Editing a nanobody against a subtilisin inhibitor domain

The target is a subtilisin inhibitor domain-containing protein from Couchioplanes caeruleus.

Target sequence: MGTGVLAATAAPAVAAPAAASSTLALMVHDQTGAEPRMALLTCQPAGGAHPQAAGACTAVATVNGHLGVLDLNPNGACTREYQPVTASALGYWEGRPVRYSETFSNRCEMLRQTGPIFDF

Starting nanobody, numbered sequentially along the chain: QVQLVETGGGLVQAGGSLRLSCAASGNTSSIFLMGWFRQAPGKQRELVAAINNGGVTDYADSVKGRFTISRDNTKGSVYLQMNSLKPEDTAVYYCAALDRGYRGIGFSYWGRGTQVTVSS

Backbone model:
């Protein structure tokens, strides 16, 4: 007669963290490449295709996924060469959608501001 | 293995509309991101629009408000509705997909492209 207690499966919220809690598709496009370079970054735990995943995850965490406010090395020096490069991210940080794109005057400026995140 | 096939390209007058389709076949269950790129003669390939597996979208500034990317999760197809077309939208349009497990730099799969020509 008991139709009724399968609702107890609400406890599967505990089946928790098998999925990555943050996943970002990161892209770098400069004027010299035929196609953008793309790396998948996963965090908590760090992984994906990113060659510096742990450092990249730490950097994104310092700004809580708000990549537009990054300036990790504000006193760093770069050439004044104009070779524009665009960095972008599309995905999720701790469940929140992330949509980011910024064009830098050159790769040195991109790396100075974003550190390991777009260093691939 | 995934195969991507673009359809819907053609010749259209400025101000007109086209709808591109990208059919994905094979084992598509791990695709995290799909997108549309375009390459005009003498130019670098550029991102036009992207959509992830949860429906979060992003667009190049040059197409915002005119183009809409969408996804049919049942079929695994991705569409690009292109309205208010301009001659500068003339390009070969490519579909691309990023597999969640891909460990290389770049997109996992590319289509062969479809030509879009916008005449004045």
């Amino acid at each position: 007669m008991g139709t009724g207690v399968l609702a107890a499966t609400a406890a599967p919220a505990v089946a928790a963290p098998a999925a990555a809690s943050s996943t970002l598709a990161l892209m770098v496009h400069d004027q010299t490449g035929a196609e953008p370079r793309m790396a998948l970054l996963t965090c908590q735990p760090a992984g994906g295709a990113h060659p510096q995943a742990a450092g990249a995850c730490t950097a994104v965490a310092t700004v809580n996924g708000h990549l537009g406010v990054l300036d990790l090395n504000p006193n760093g020096a770069c050439t004044r060469e104009y070779q524009p490069v665009t960095a972008s991210a599309l995905g999720y940080w701790e469940g929140r959608p992330v949509r980011y794109s910024e064009t830098f005057s050159n790769r040195c400026e991109m790396l100075r501001q974003t550190g390991p995140i777009f260093d691939f | 293995q995934v195969q991507l096939v673009e359809t819907g390209g053609g010749l259209v007058q400025a101000g007109g509309s086209l709808r591109l389709s990208c059919a994905a076949s094979g084992n598509t269950s791990s695709i995290f991101l799909m997108g549309w790129f375009r390459q005009a003669p003498g130019k670098q390939r550029e991102l036009v629009a992207a959509i992830n597996n949860g429906g979060v979208t992003d667009y190049a500034d040059s197409v915002k408000g005119r183009f809409t990317i969408s996804r049919d999760n049942t079929k695994g197809s991705v569409y690009l509705q292109m309205n208010s077309l301009k001659p500068e939208d003339t390009a070969v349009y490519y579909c691309a997909a990023l597999d969640r497990g891909y460990r290389g730099i770049g997109f996992s799969y590319w289509g062969r492209g479809t030509q879009v020509t916008v005449s004045s």

All structures and outcomes here are computed predictions, and none has been measured.

The first mutant puts glutamate in place of the binder's Asp58, which rests on target Leu90 and Arg99, and tryptophan in place of Ile105, which rests on target Arg37 and Ala39. Computed binding goes down sharply. No reliable complex is predicted, perhaps because one or both larger side chains crowd the interface.

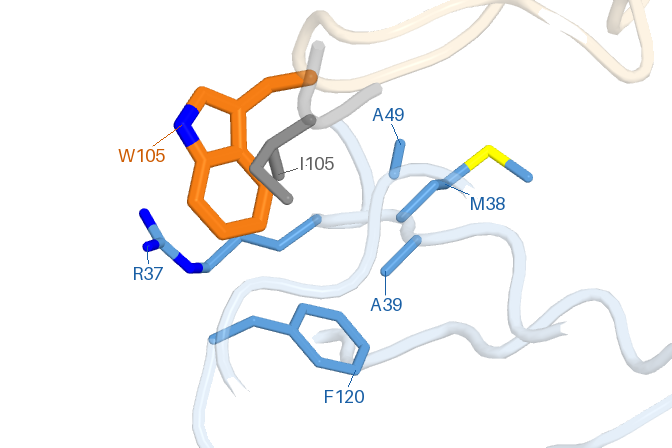
Tryptophan (orange) in place of Ile105 (gray), with target residues in blue, including Arg37 and Ala39. The close-ups each come from a single predicted structure, whose polar contacts are dashed; the text counts only contacts that most of the models share.

The second has alanine in place of Val56, aspartate in place of Arg103 and tyrosine in place of Ile105. On the target, the valine touches Leu90 and Pro97, the arginine Gly48, and the isoleucine Arg37 and Ala39. By the model, this mutant is far less likely to bind. Its placement is uncertain, and lost nonpolar contact at 56 is one possible cause.

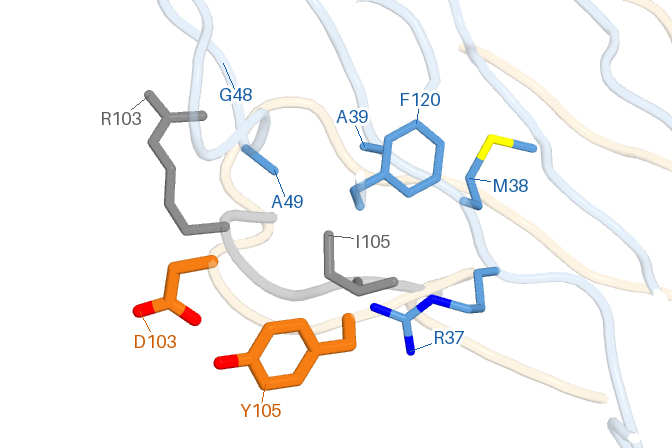
Tyrosine in place of Ile105 and aspartate in place of Arg103, overlaid on the earlier pose near target Arg37 and Gly48.

Next come threonine in place of Leu33, tryptophan in place of Thr57 and tyrosine in place of Phe107. Leu33 touches target Leu90, the Thr57 backbone hydrogen-bonds to target Arg99, and Phe107 meets target Met38. Computed binding falls steeply, leaving no dependable pose. The new hydroxyls may suit those nonpolar partners poorly.

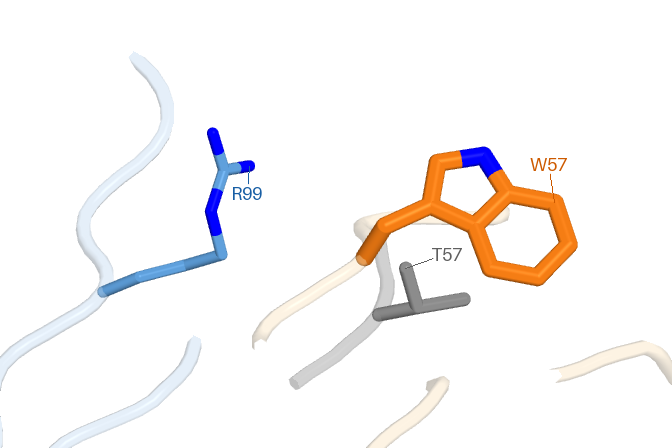
Tryptophan in place of Thr57, beside target Arg99.

A single edit follows: glutamate in place of Arg100, a CDR3 residue that grazes target Leu40. The mutant is far more likely to bind, by the model, and becomes the best design so far. Glutamate also just grazes Leu40, so its contacts do not explain the gain. Reversing the charge might ease long-range repulsion from target arginines.

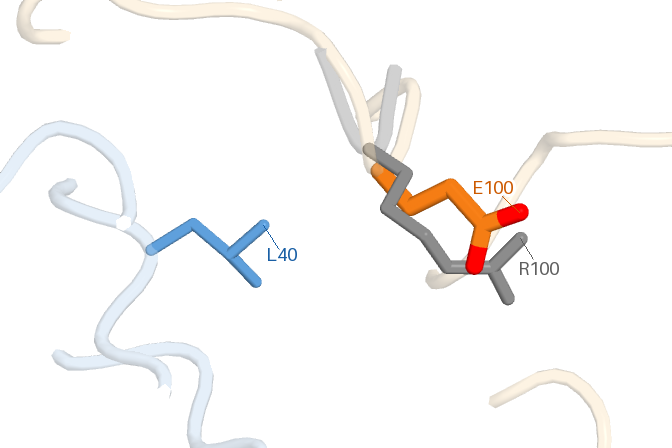
Glutamate in place of Arg100, beside target Leu40.

With Glu100 carried forward, the next mutant adds serine in place of Gly54, phenylalanine in place of Leu98 and arginine in place of Gly106. Gly54 brushes target Tyr92, Leu98 lies against target Met38 and Leu40, and Gly106 shares a backbone hydrogen bond with Met38. Computed binding goes far down, and the model cannot settle on a complex. Added bulk could keep the two backbones apart.

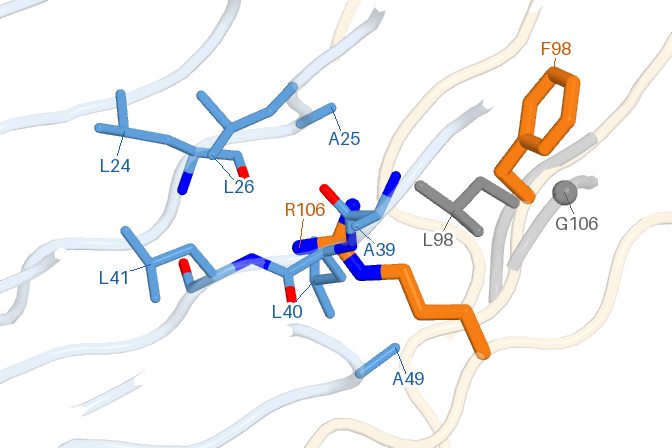
Arginine in place of Gly106 and phenylalanine in place of Leu98, overlaid on the earlier pose near target Ala39 and Leu40.

Valine in place of Phe32 is paired with tyrosine in place of Val56. Phe32, in CDR1, spans target Thr23, Ala25, Leu40, Gly91 and Tyr92, while Val56, in CDR2, meets target Leu90, Tyr92 and Pro97. The model finds binding much less likely and gives no trustworthy pose. Valine probably cannot cover the surface that the ring does.

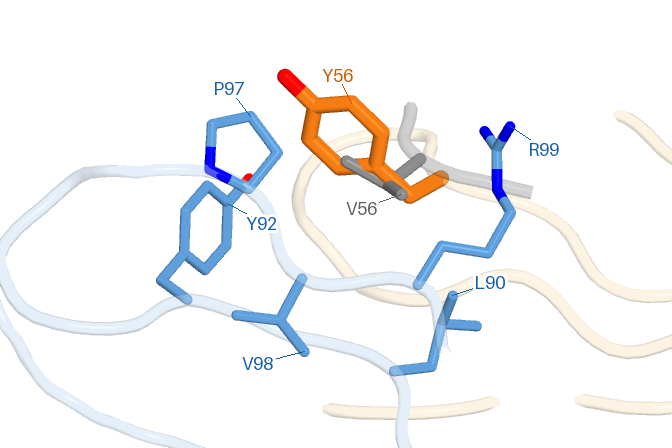
Tyrosine in place of Val56, near target Leu90, Tyr92 and Pro97.

The same sites then take isoleucine in place of Phe32 and methionine in place of Val56, along with tryptophan in place of Arg103, which skims target Gly48 and Ala49. Computed binding drops heavily, with no clear placement. Hydrophobic character alone may be insufficient at 32 and 56, though the tryptophan could also be responsible.

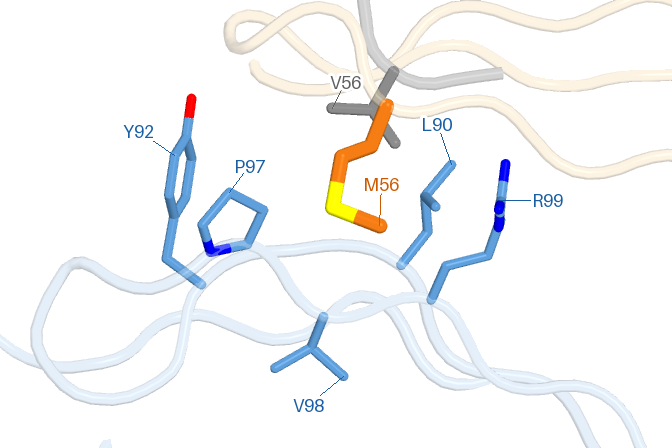
Methionine in place of Val56, near target Leu90, Tyr92 and Pro97.

Another mutant has phenylalanine in place of Ile51, tryptophan in place of Thr57 and asparagine in place of Arg103. Their target contacts are light: Ile51 with Leu90, Thr57 with Leu90 and Arg99, and Arg103 with Gly48 and Ala49. Binding is far less likely, by the model. No firm pose emerges, and the large rings may distort CDR2.

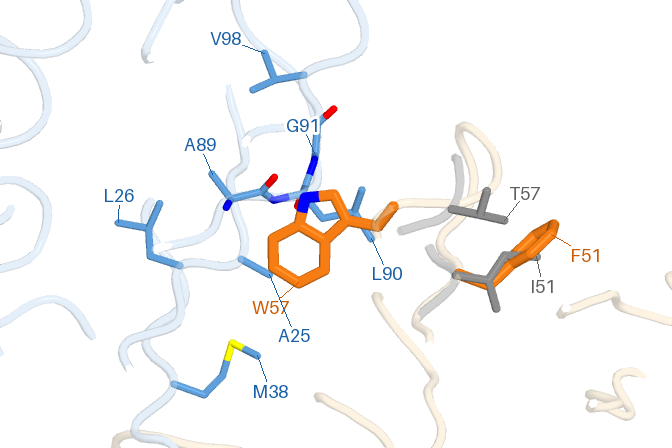
Tryptophan in place of Thr57 and phenylalanine in place of Ile51, overlaid on the earlier pose near target Leu90.

Tyrosine in place of Asn53, which grazes target Tyr92, comes with valine in place of Glu100, which grazes target Leu40. Computed binding goes down a long way. Val100 keeps the faint contact, and Tyr53 settles against Tyr92 while binder Phe32 loses its hold there. Either that exchange or the lost negative charge could be the cost.

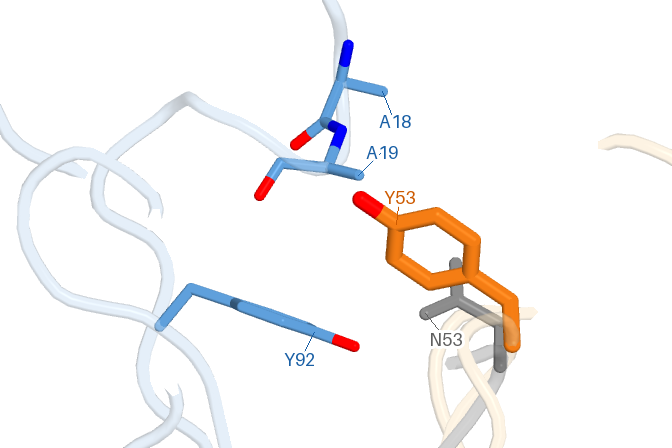
Tyrosine in place of Asn53, with target Ala18, Ala19 and Tyr92.

Next are threonine in place of Asn52, which touches and hydrogen-bonds to target Tyr92, and phenylalanine in place of Ile105, which lies on target Arg37, Ala39 and Phe120. Computed binding goes up, and both edits enter the best design so far. Thr52 keeps the Tyr92 contacts and adds target Leu90, while Phe105 additionally reaches target Pro51. These nonpolar gains may outweigh the contacts that binder Phe32, Leu33 and Gln44 lose with target Ala25, Leu90 and Gln31, but neither edit can be credited alone.

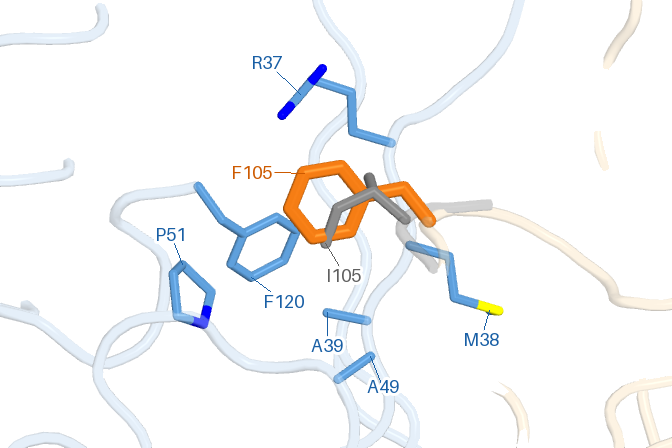
Phenylalanine in place of Ile105, among target Arg37, Ala39, Pro51 and Phe120.

Lysine in place of Thr52, the partner of target Leu90 and Tyr92, is combined with asparagine in place of Tyr102, which brushes target Ala49. The mutant is much less likely to bind, by the model, and cannot be placed reliably. A long, charged lysine plausibly fits badly where compact, neutral residues have sat.

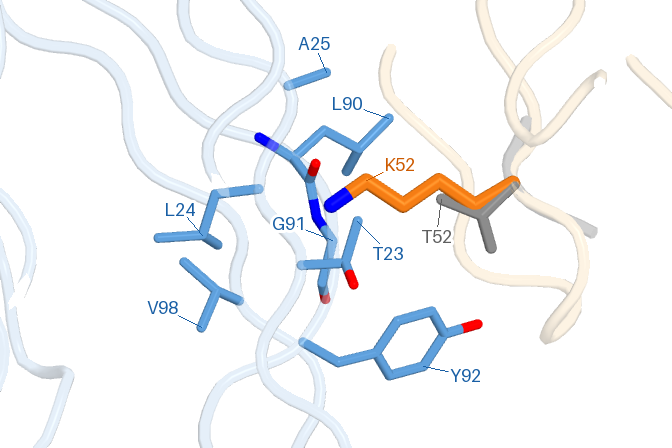
Lysine in place of Thr52, overlaid on the earlier pose near target Leu90 and Tyr92.

The following mutant has serine in place of Asn53, aspartate in place of Arg103 and tyrosine in place of Phe105. On the target, the asparagine skims Tyr92, the arginine meets Gly48, and the phenylalanine covers Arg37, Ala39, Pro51 and Phe120. Computed binding falls sharply. Ser53 has no stable partner, Asp103 only brushes target Ala49, and Tyr105 loses Arg37. These losses seem to outweigh binder Leu98 gaining target Met38.

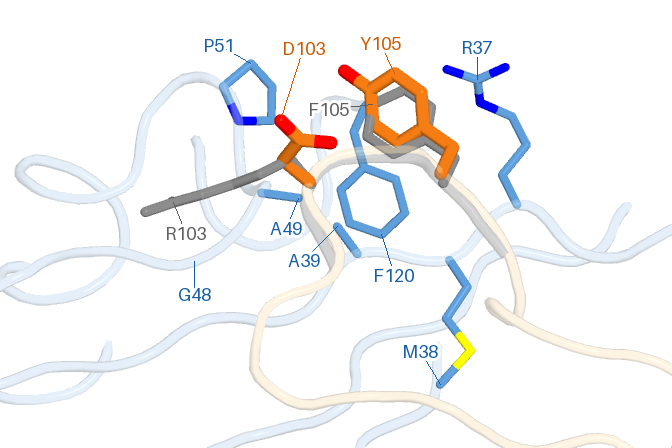
Tyrosine in place of Phe105 and aspartate in place of Arg103, near target Arg37, Gly48 and Pro51.

Asparagine in place of Val56, which sits on target Tyr92 and Pro97, accompanies aspartate in place of Phe105, on the patch around target Ala39. By the model, binding becomes far less likely. The binder shifts, with Asn56 touching Tyr92 and hydrogen-bonding to the target backbone at Gly91 and Val98. Asp105 merely grazes target Met38, and binder Phe32 and Thr52 let go of Tyr92. New hydrogen bonds apparently cannot repay the lost packing.

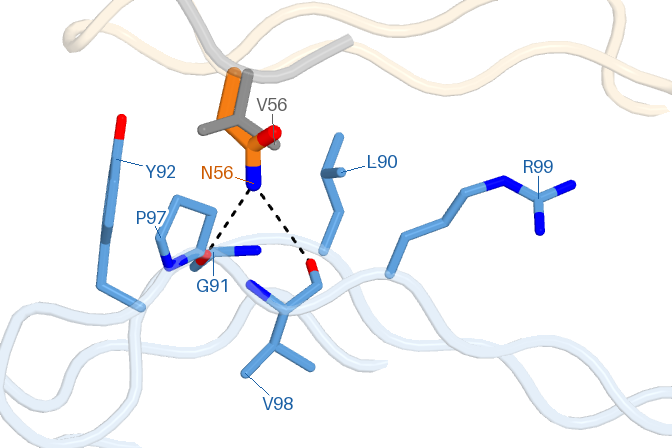
Asparagine in place of Val56, near target Gly91, Tyr92 and Val98.

Then come phenylalanine in place of Gly55, serine in place of Gly104 and isoleucine in place of Phe105. Gly55 brushes target Tyr92, Gly104 brushes target Met38 and Ala49, and Phe105 covers the Ala39 patch. This mutant is more likely to bind, by the model, and is now the best design so far. Contacts at 55 and 104 stay faint, and Ile105 gives up target Pro51. Elsewhere, binder Phe37 and Leu98 gain target Met27 and Met38 respectively, and binder Gln44 hydrogen-bonds to the backbone of target Asp30. The edits together may seat the nanobody better.

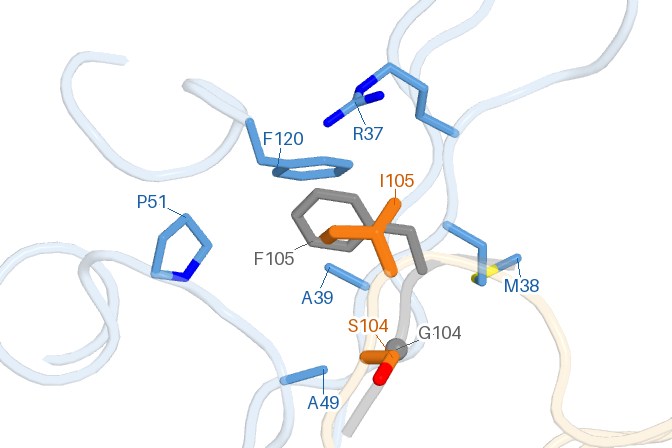
Isoleucine in place of Phe105 and serine in place of Gly104, near target Met38, Ala39 and Phe120.

Tryptophan in place of Arg103, which rests on target Gly48, is tried with phenylalanine in place of Gly106, the backbone partner of target Met38. Computed binding goes down steeply, with no credible pose. The close backbone approach at 106 may require glycine, although that position is not edited alone.

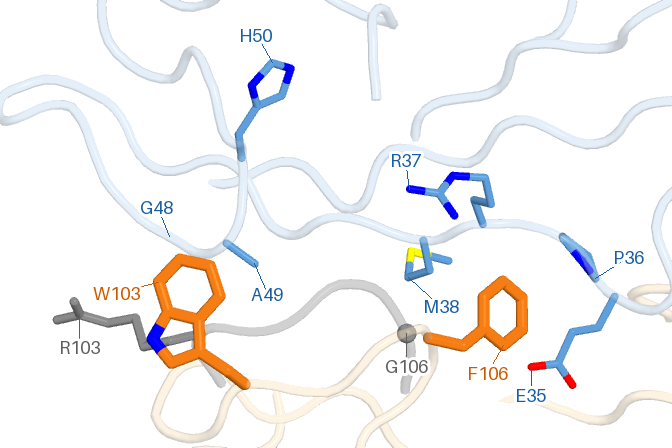
Tryptophan in place of Arg103 and phenylalanine in place of Gly106, overlaid on the earlier pose near target Met38 and Gly48.

Another pairing is histidine in place of Arg103, against target Gly48, and alanine in place of Ser104, which skims target Met38 and Ala49. Computed binding is about unchanged, and neither edit is kept. His103 retains Gly48 and hydrogen-bonds to its backbone, while Ala104 keeps the light contacts. Neither the arginine nor the serine hydroxyl appears essential.

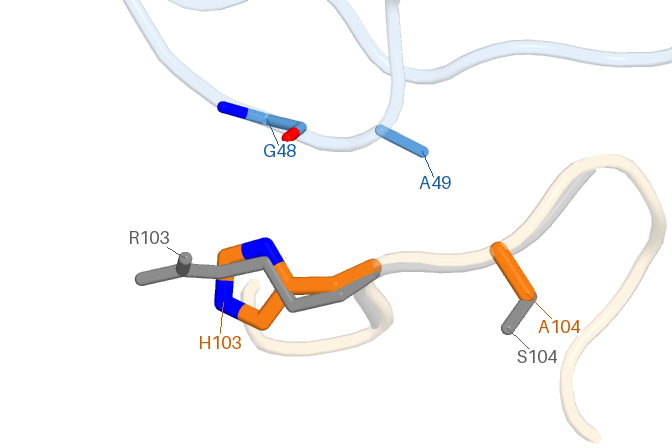
Histidine in place of Arg103 and alanine in place of Ser104, with target Gly48 and Ala49.

Isoleucine in place of Thr52, which touches target Leu90 and hydrogen-bonds to target Tyr92, comes with proline in place of Tyr102, which skims target Gly48 and Ala49. The model makes binding far less likely and leaves the pose unresolved. Isoleucine's lack of a hydroxyl could matter, as could proline bending CDR3.

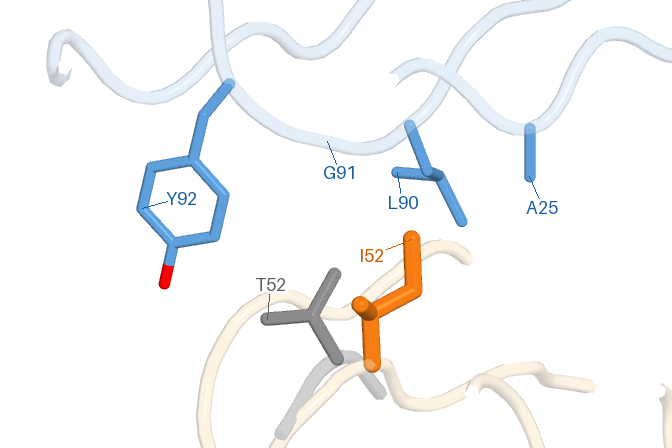
Isoleucine in place of Thr52, near target Leu90 and Tyr92.

The next mutant puts histidine in place of Val56, on target Tyr92 and Pro97, and tryptophan in place of Ile105, on target Arg37, Ala39 and Phe120. Computed binding drops greatly. His56 trades Tyr92 for target Leu90, Val98 and Arg99, hydrogen-bonding to the Val98 backbone, and Trp105 trades Arg37 for target Met38 and Pro51. Binder Phe37 and Leu98 lose their methionine partners, suggesting that local bulk loosens the fit elsewhere.

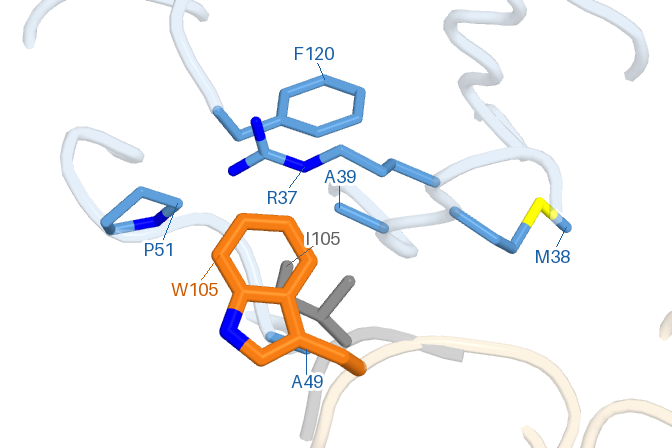
Tryptophan in place of Ile105, among target Met38, Ala39, Pro51 and Phe120.

Proline in place of Phe32 is joined by glycine in place of Asp99 and lysine in place of Ile105. Phe32 spans target Thr23, Leu40, Gly91 and Tyr92, Asp99 grazes Leu40, and Ile105 covers the target's Ala39 patch. Binding is much less likely, by the model, and no convincing complex forms. Losing the ring and bringing positive charge near target Arg37 are both plausible causes.

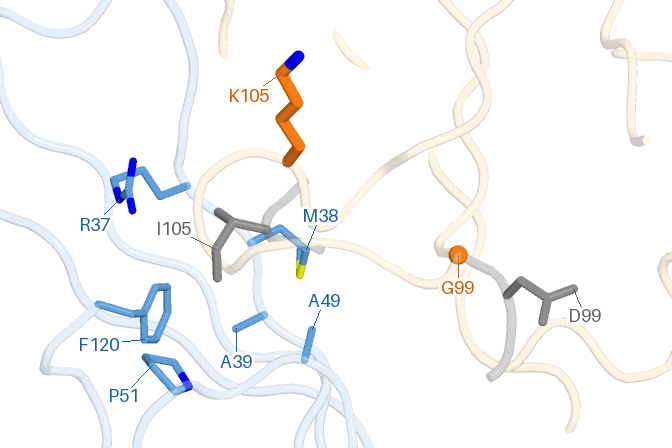
Lysine in place of Ile105 and glycine in place of Asp99, overlaid on the earlier pose near target Arg37 and Ala39.

The best design overall carries threonine in place of Asn52, phenylalanine in place of Gly55, glutamate in place of Arg100 and serine in place of Gly104, with Ile105 restored. By the model, it is far more likely to bind than the starting nanobody, and its interface is predicted with confidence.

Final sequence: QVQLVETGGGLVQAGGSLRLSCAASGNTSSIFLMGWFRQAPGKQRELVAAITNGFVTDYADSVKGRFTISRDNTKGSVYLQMNSLKPEDTAVYYCAALDEGYRSIGFSYWGRGTQVTVSS

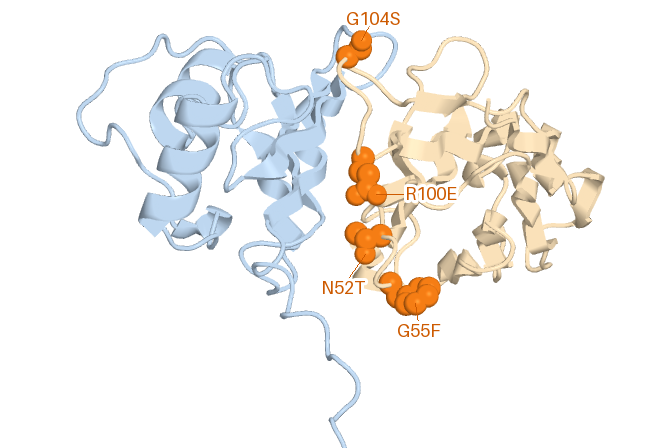
The final complex, with the target pale blue, the binder pale orange and the side chains that differ from the start as orange spheres.

Against this target, the predictions favor close nonpolar packing on the strands and neighboring loops. The binder's aromatic Phe32 bridges target Leu40 and Tyr92, Leu33 meets target Leu90, and compact Val56 sits on target Tyr92 and Pro97. Binder Leu98 and Phe107 lie against target Met38, while isoleucine or phenylalanine at 105 covers target Arg37, Ala39 and Phe120. Framework Phe37 and Leu47 add contact with target Met27.

The favored polar features are a small hydrogen-bonding residue at 52 facing target Tyr92, and Gly106 pairing with the backbone of target Met38. Framework Gln44 hydrogen-bonds around target His29, and framework Arg45 forms a salt bridge with target Glu35. Glutamate in place of Arg100 is the only edit whose predicted benefit is isolated, even though it hardly contacts the target.

The predictions disfavor mutants that remove the ring at 32, replace Val56 or Gly106, put lysine or isoleucine at 52, put tryptophan at 57, or put charge, tyrosine or tryptophan at 105. These cautions all come from combined edits, so each is an inference. Extra contacts at one position deserve attention only alongside what they cost across the rest of the modelled interface.